# Minibinder design against an Enterobacterales 2Fe-2S ferredoxin-type domain-containing protein

Target sequence: MSKFHCHIRDTAIDFPMSENESVLSAAYEAGVELPYRCASGYCGVCKVRLTSGNVNMDHSGGISRKDMADGYILPCCSVPLSNLEIEPVSSC

Starting binder sequence: GPHIQYLSSSDYLRFKNDPKIFEKIKKNFPGKVELIQEGDNLVVIITNKKGRKLIQIFPKSDKDLPQ

Computed backbone of the complex, before any changes:
Amino acid sequence: MSKFHCHIRDTAIDFPMSENESVLSAAYEAGVELPYRCASGYCGVCKVRLTSGNVNMDHSGGISRKDMADGYILPCCSVPLSNLEIEPVSSC
Amino acid sequence: GPHIQYLSSSDYLRFKNDPKIFEKIKKNFPGKVELIQEGDNLVVIITNKKGRKLIQIFPKSDKDLPQ
């Protein structure tokens, strides 16, 4: 049973999340592709800007204090505490 | 089909030397999470409720990665 939803800003993408899994896991369950590599919080590849909501993030060094202060999260190791909105992932 | 992520030999060393890495994968992906040895490589297989697989391949040496 999903408790929260994540909306990707400026898109029609909205996916359900439970309070017991990472944002990345919930996206994968819904067929929504978010960036990742290590899936464990040390590489930073998954970093995305959180524009609304709160998470509990258990990172392993893949994100700086400045990035966290600027509103960035690592979906691979962030568990939602509310409904979320994130910025779209940059393409090259 | 399964999503396959190829990592590097430095990721292999980190995985082998830090048991919290695998624990964090299991914590953050509540489906079935398996760790197997495939030759010299470590393979993490995450299977969701629909049976879809997310696969990470940790090569012991970068020369063993596919072209």

All structures and binding effects described here were predicted by computation, and none was measured.

## Strand 1 and the loop after helix 2

Round 1 combined H3W and F29N, and the predicted binding outcome, relative to the starting design, was a large loss. Binder His3 had only grazed target Tyr36, whereas binder Phe29 had rested against target Leu24, Ser25 and Ala39. The variant could not be placed reliably on the target. Losing the phenyl ring from that largely nonpolar patch was a plausible cause, but the bulky tryptophan may also have contributed. Neither substitution was kept.

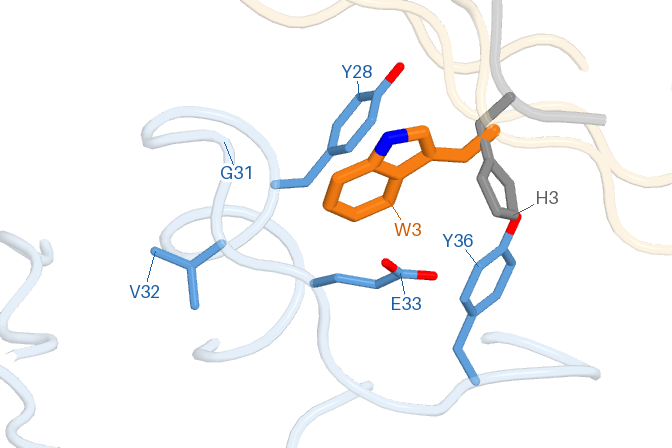
H3W is shown with the old side chain in gray, the new one in orange, and target Tyr28, Gly31, Val32, Glu33 and Tyr36 in blue. The close-ups each come from a single predicted structure, whose polar contacts are dashed; the discussion ignores those that don't recur across predictions.

Round 2 tried H3S, which the model said strengthened the interface. Where the histidine had made marginal contact, binder Ser3 hydrogen-bonded to target Tyr36, suggesting that a short polar side chain fitted better there. Binder Asn28 gained a hydrogen bond to the backbone of target Cys76, while binder Gln5 lost its bond to the target Tyr36 backbone and its contact with target Arg37. This variant became the current lead.

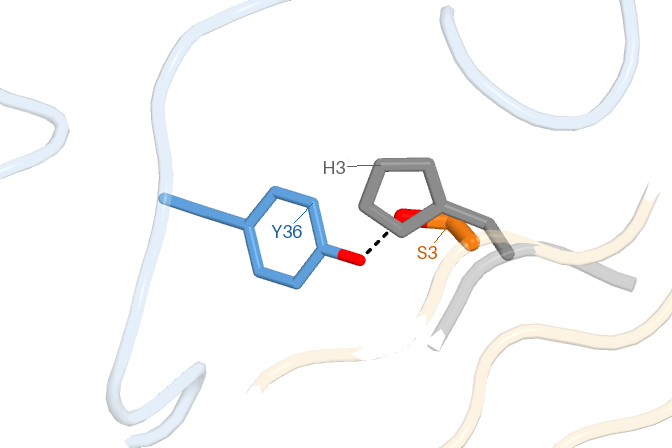
H3S is shown beside target Tyr36.

## Around target Arg37 and Tyr42

In round 3, D11E in helix 1 was predicted to destabilize the complex. Binder Asp11 had formed a salt bridge with target Arg37 while touching and hydrogen-bonding to target Tyr42. Glutamate kept only the salt bridge, so its extra methylene probably moved the carboxylate out of position for the tyrosine. Binder Gln5 recovered its earlier contacts, but the lead kept Asp11.

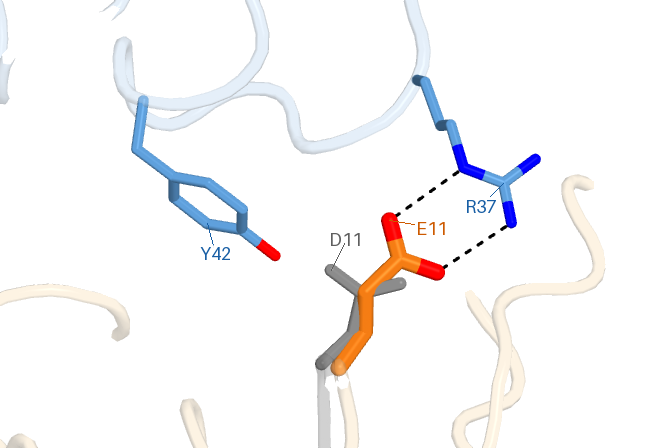
D11E is shown with target Arg37 and Tyr42.

Round 4 made L7K in strand 1, and against the current lead it ranked far lower for predicted binding. Binder Leu7 had lain against target Arg37 and Cys38, and with lysine no dependable bound arrangement emerged. Replacing a hydrophobic contact with a positive charge next to an arginine was the likely problem. Leu7 stayed.

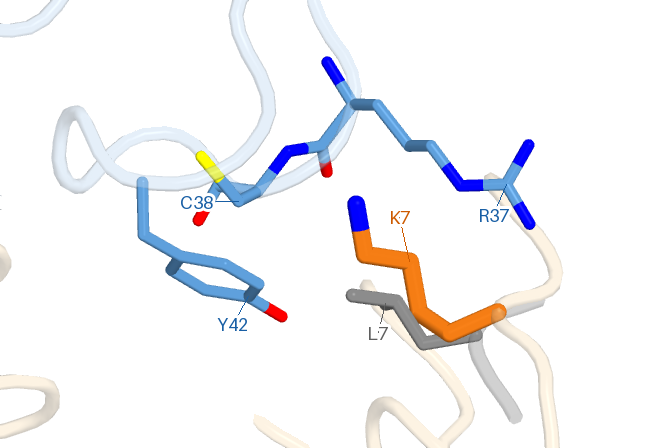
L7K is shown with target Arg37, Cys38 and Tyr42.

## The strands facing target Tyr28 and Tyr36

Round 5 introduced I46F in strand 3, which the prediction classed as affinity-reducing. Both isoleucine and phenylalanine only brushed target Tyr28. Elsewhere, binder Asn28 lost its backbone-to-backbone hydrogen bond with target Ser22, although binder Gln5 regained its starting contacts and binder Ile21 reached target Ser40. The larger ring may have shifted the binder's own packing, since the direct contacts did not explain the result. The substitution was dropped.

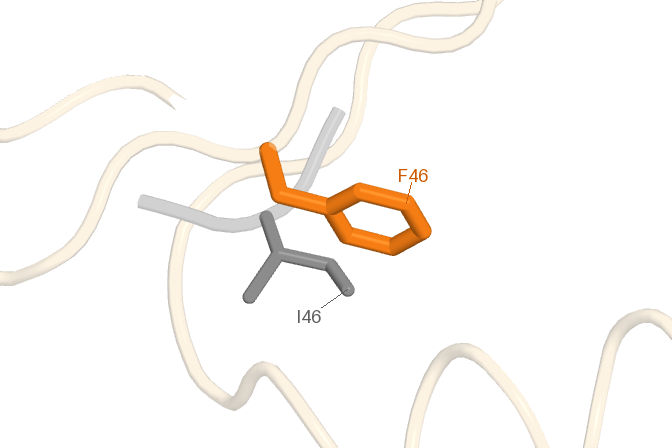
I46F is shown with no target residue near enough to be drawn.

Round 6 tested Q56L in strand 4, and the computed binding outcome was a gain over the current lead. Binder Gln56 had hydrogen-bonded to the backbone of target Arg37 and Cys38, whereas leucine made nonpolar contact with target Tyr36 and Ala39. Burying an amide costs it its bonds to water, so hydrophobic packing may have been the better trade here.

The backbone of binder Ser3 also gained a hydrogen bond to target Tyr28, and binder Gln5 and Ile25 met target Arg37 and Ser40, respectively. Binder Asn28 lost its bond to target Cys76. Q56L joined H3S in the lead.

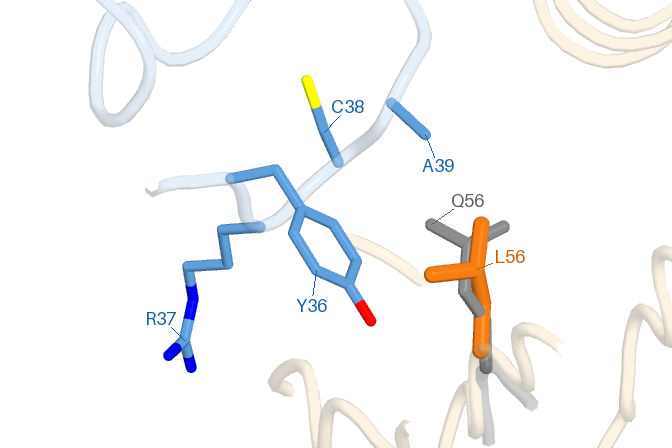
Q56L is shown with target Tyr36, Arg37, Cys38 and Ala39.

Round 7 made S3L, which according to the model weakened the interface. Leucine touched target Tyr28 and Glu33, but the hydrogen bonds from binder Ser3 to target Tyr28 and Tyr36 disappeared. Binder Ile25, Lys50 and Leu56 also lost their packing against target Ser40, Glu29 and Ala39, respectively. A larger side chain with no hydroxyl apparently changed how the binder sat, and Ser3 was retained.

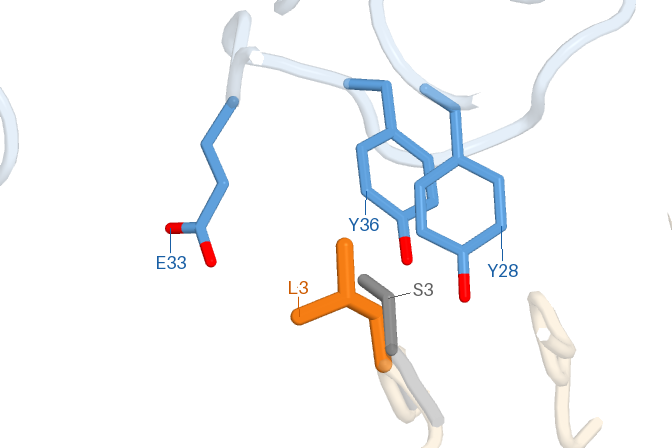
S3L is shown with target Tyr28, Glu33 and Tyr36.

Round 8 paired Q5I with K53V, and the predicted outcome was a strongly destabilized complex. Binder position 5 still lay against target Tyr36 and Arg37, and position 53 kept its backbone hydrogen bond to target Tyr28. The losses were elsewhere: binder Ser3 no longer hydrogen-bonded to either tyrosine, and binder Asn48 left target Glu29. The β-branched replacements may have adjusted the strands, but this round could not separate their effects. Both were discarded.

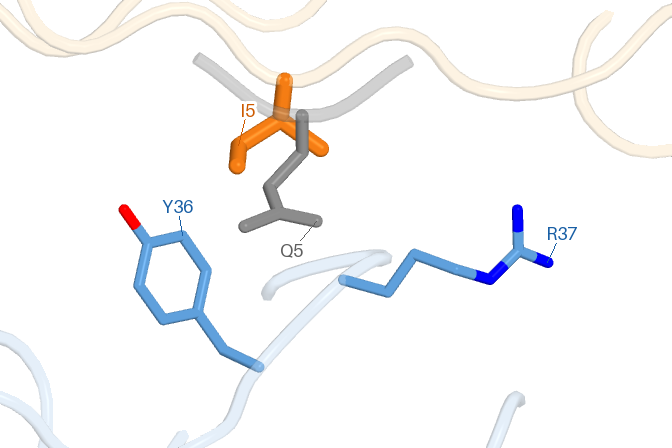
Q5I is shown with target Tyr36 and Arg37.

Round 9 brought R52Q and P59L, and benchmarked against the current lead, the variant ranked higher for predicted binding. In strand 4, binder Gln52 leaned on target Tyr28 as the arginine had. Loop position 59 made no lasting target contact with either side chain, and binder Asn48 lost its contact with target Glu29. These contacts did not account for the gain, and neither substitution could be credited alone. Both were carried forward with H3S and Q56L.

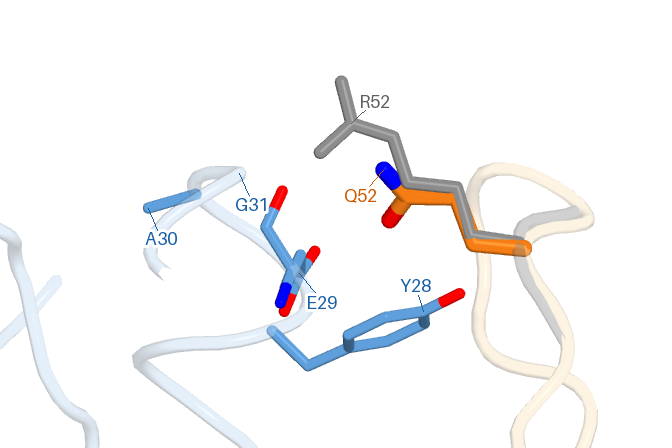
R52Q is shown with target Tyr28, Glu29, Ala30 and Gly31.

In round 10, L54V in strand 4 was classified computationally as affinity-reducing. Valine still reached target Tyr28 and Tyr36, as leucine had, but binder Leu56 lost contact with target Ala39. Being shorter and branched nearer the backbone, valine probably filled the space beside the tyrosines less well. The lead kept Leu54.

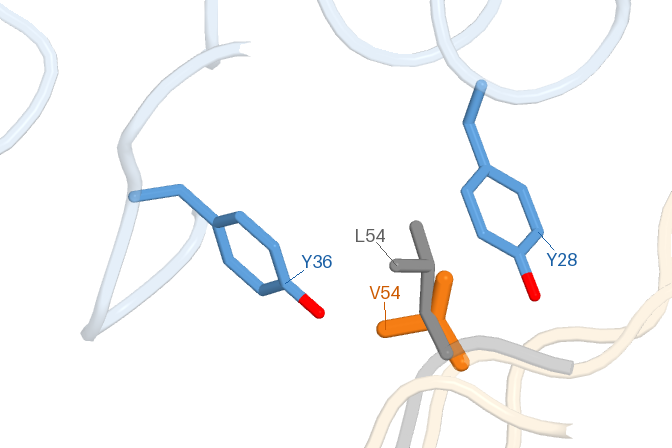
L54V is shown with target Tyr28 and Tyr36.

Round 11 restored the starting residue with S3H, and the modelled binding outcome was a loss against the current lead. Like serine, histidine made a backbone hydrogen bond to target Tyr28 and a hydrogen bond to target Tyr36, and it added packing against the latter. Binder Gln5 regained its bond to the target Tyr36 backbone, but binder Leu56 came away from target Ala39. Accommodating the ring may have cost more than its local contacts returned, so Ser3 stayed.

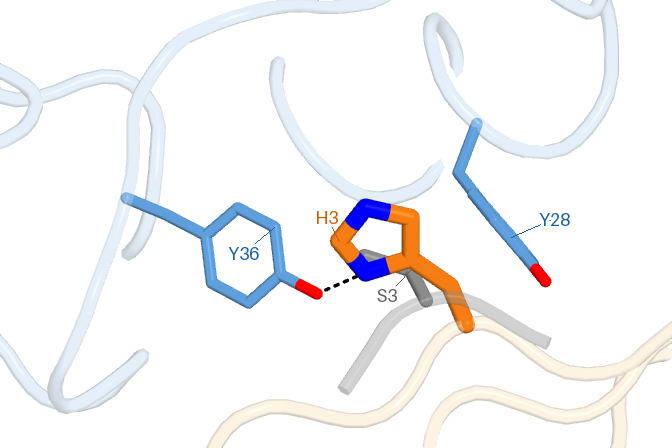
S3H is shown with target Tyr28 and Tyr36.

## Helix 2 and strand 4 along target Cys38 to Ser40

Round 12 combined I25M and F58V, which the model said left the interface about as strong as before. Binder Ile25 had sat against target Ser40, while methionine only skimmed target Cys38, Ala39 and Ser40. Valine lost the faint contact between binder Phe58 and target Tyr42.

Binder Leu56 also left target Ala39, and binder Lys24 exchanged a hydrogen bond to the target Asp58 backbone for packing against that residue. New contacts from binder Phe15 to target Tyr42 and from binder Ile21 to target Ser40 may have offset the losses. The lead was unchanged.

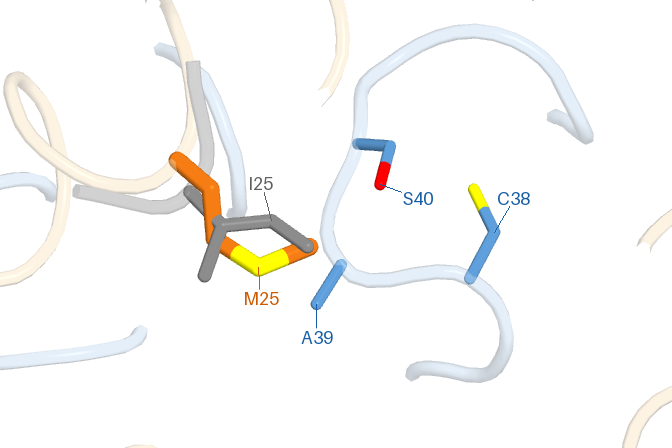
I25M is shown with target Cys38, Ala39 and Ser40.

In round 13, I25H and F29W together were predicted to destabilize the complex. Binder His25 kept the contact with target Ser40, reached target Ala39 and hydrogen-bonded to the target Cys38 backbone. Binder Trp29 still covered target Leu24 and Ser25 but met Tyr28 in place of Ala39. Meanwhile, binder Gln52 lost target Tyr28 and binder Leu56 lost target Ala39. The new rings may have displaced these neighbours, though neither was tested alone. The pair was not kept.

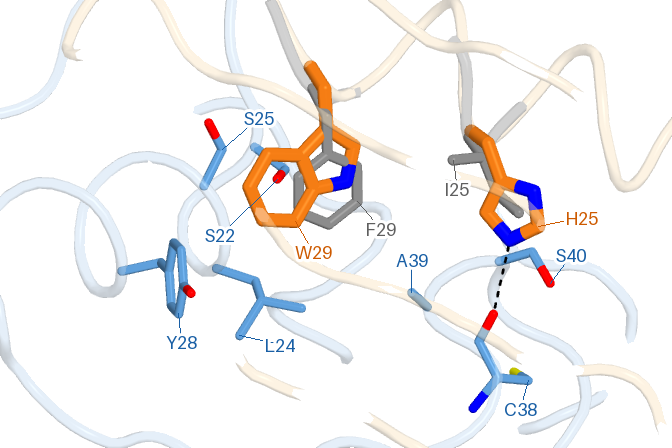
F29W and I25H are shown with target Ser22, Leu24, Ser25, Tyr28, Cys38, Ala39 and Ser40.

Round 14 made L54F and L56M, and this variant ranked far below the current lead for computed binding. Binder Phe54 touched target Tyr28 but no longer Tyr36, while binder Met56 kept target Ala39 and added Cys38. Binder Ser3 and Gln52 both lost their contacts with target Tyr28. Crowding near that tyrosine was a reasonable explanation, although the share of each substitution remained unknown. Both leucines were retained.

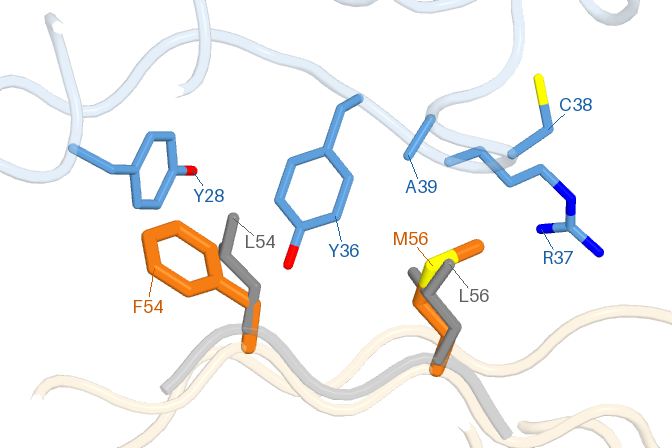
L56M and L54F are shown with target Tyr28, Tyr36, Arg37, Cys38 and Ala39.

## Near target Asp58, Arg37 and Glu29

Round 15 introduced S8N and K27R, a pair predicted to be roughly affinity-neutral. Binder loop position 8 made only glancing contact with target Arg37 as either serine or asparagine. In helix 2, binder Arg27 preserved the lysine's salt bridge to target Asp58, which suggested that either positive side chain could serve. Neither substitution was adopted.

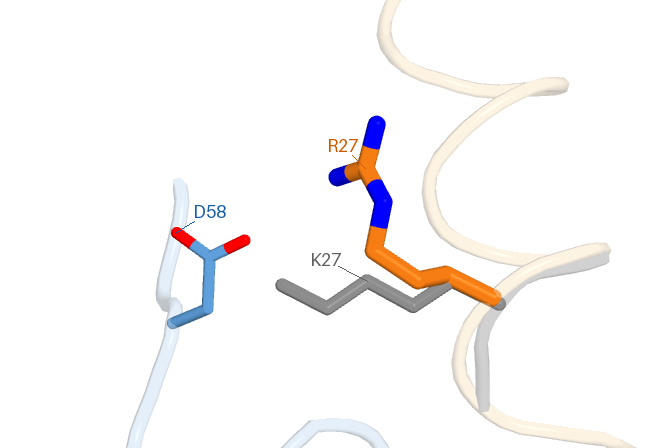
K27R is shown beside target Asp58.

Round 16 tested Q5I alone, and the predicted binding outcome relative to the current lead was a loss. Isoleucine contacted target Tyr36 and Arg37 as glutamine had, but binder Leu56 parted from target Ala39. The flexible, unbranched glutamine may have suited this spot better. The larger loss in round 8 hinted that K53V had carried a cost too, though that comparison involved an earlier lead. Gln5 stayed.

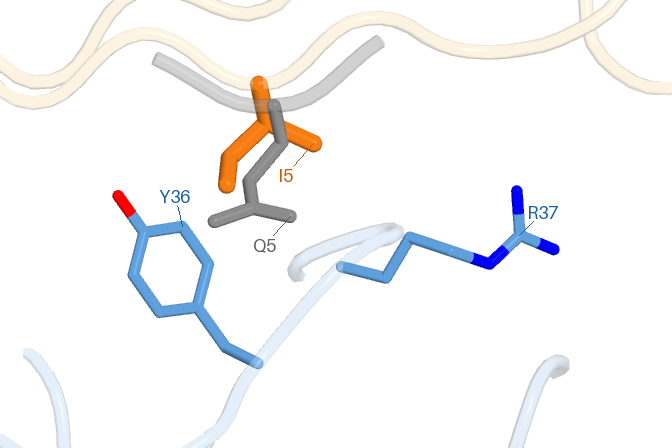
Q5I is shown next to target Tyr36 and Arg37.

Round 17 made K49N, and the model indicated that the interface was essentially intact. Binder Lys49, in a loop, had scarcely reached target Glu29, and asparagine made no persistent target contact. The lysine's charge therefore seemed to contribute little, and the lead stayed as it was.

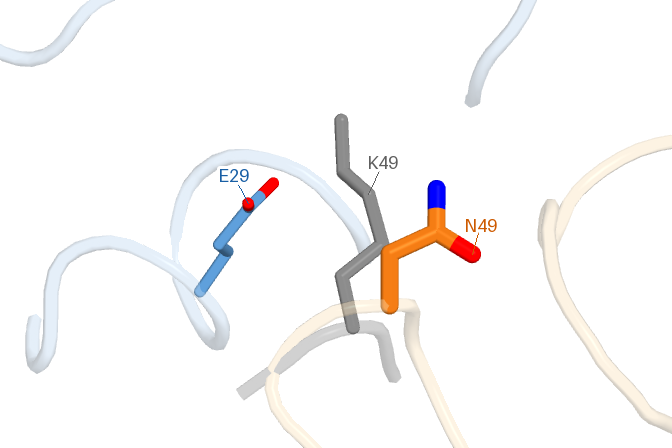
K49N is shown beside target Glu29.

## The whole interface

The best design overall came from round 9 and carried H3S, R52Q, Q56L and P59L. It ranked far above the starting design for predicted binding, and its interface was modelled with confidence.

Final binder sequence: GPSIQYLSSSDYLRFKNDPKIFEKIKKNFPGKVELIQEGDNLVVIITNKKGQKLILIFLKSDKDLPQ

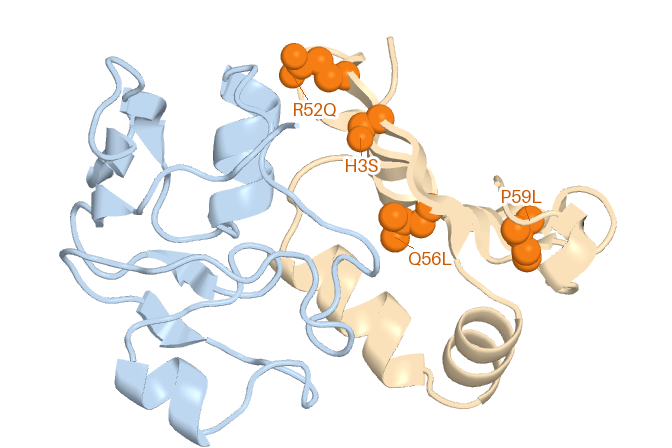
The final complex is shown with the target in pale blue, the binder in pale orange and the side chains that differ from the start as orange spheres.

The predictions favored a hydrophobic centre of closely matched side chains: binder Leu7 against target Arg37 and Cys38, binder Leu54 against target Tyr28 and Tyr36, and binder Leu56 against target Ala39. That last contact vanished in several poorer variants but also in a neutral one, so it was no complete explanation. Binder Phe29 covered target Leu24, Ser25 and Ala39, although it was only ever changed alongside another residue.

Around this centre, the predictions favored polar residues of the right length: a small serine at binder position 3 for target Tyr28 and Tyr36, glutamine at position 5, and aspartate at position 11 to engage both target Arg37 and Tyr42. Positive side chains at binder positions 24 and 27 paired with target Asp58, and the backbones of binder Asn28 and Lys53 bonded to target Ser22 and Tyr28, respectively. Binder Gln52 and Leu59 were favored as a pair, for no evident reason.

The binder changes to avoid, by these predictions, were lysine at position 7, larger residues at 3, 11 or 46, and β-branched residues at 5 or 54. Paired substitutions that altered Phe29, or that replaced both Leu54 and Leu56, were also disfavored.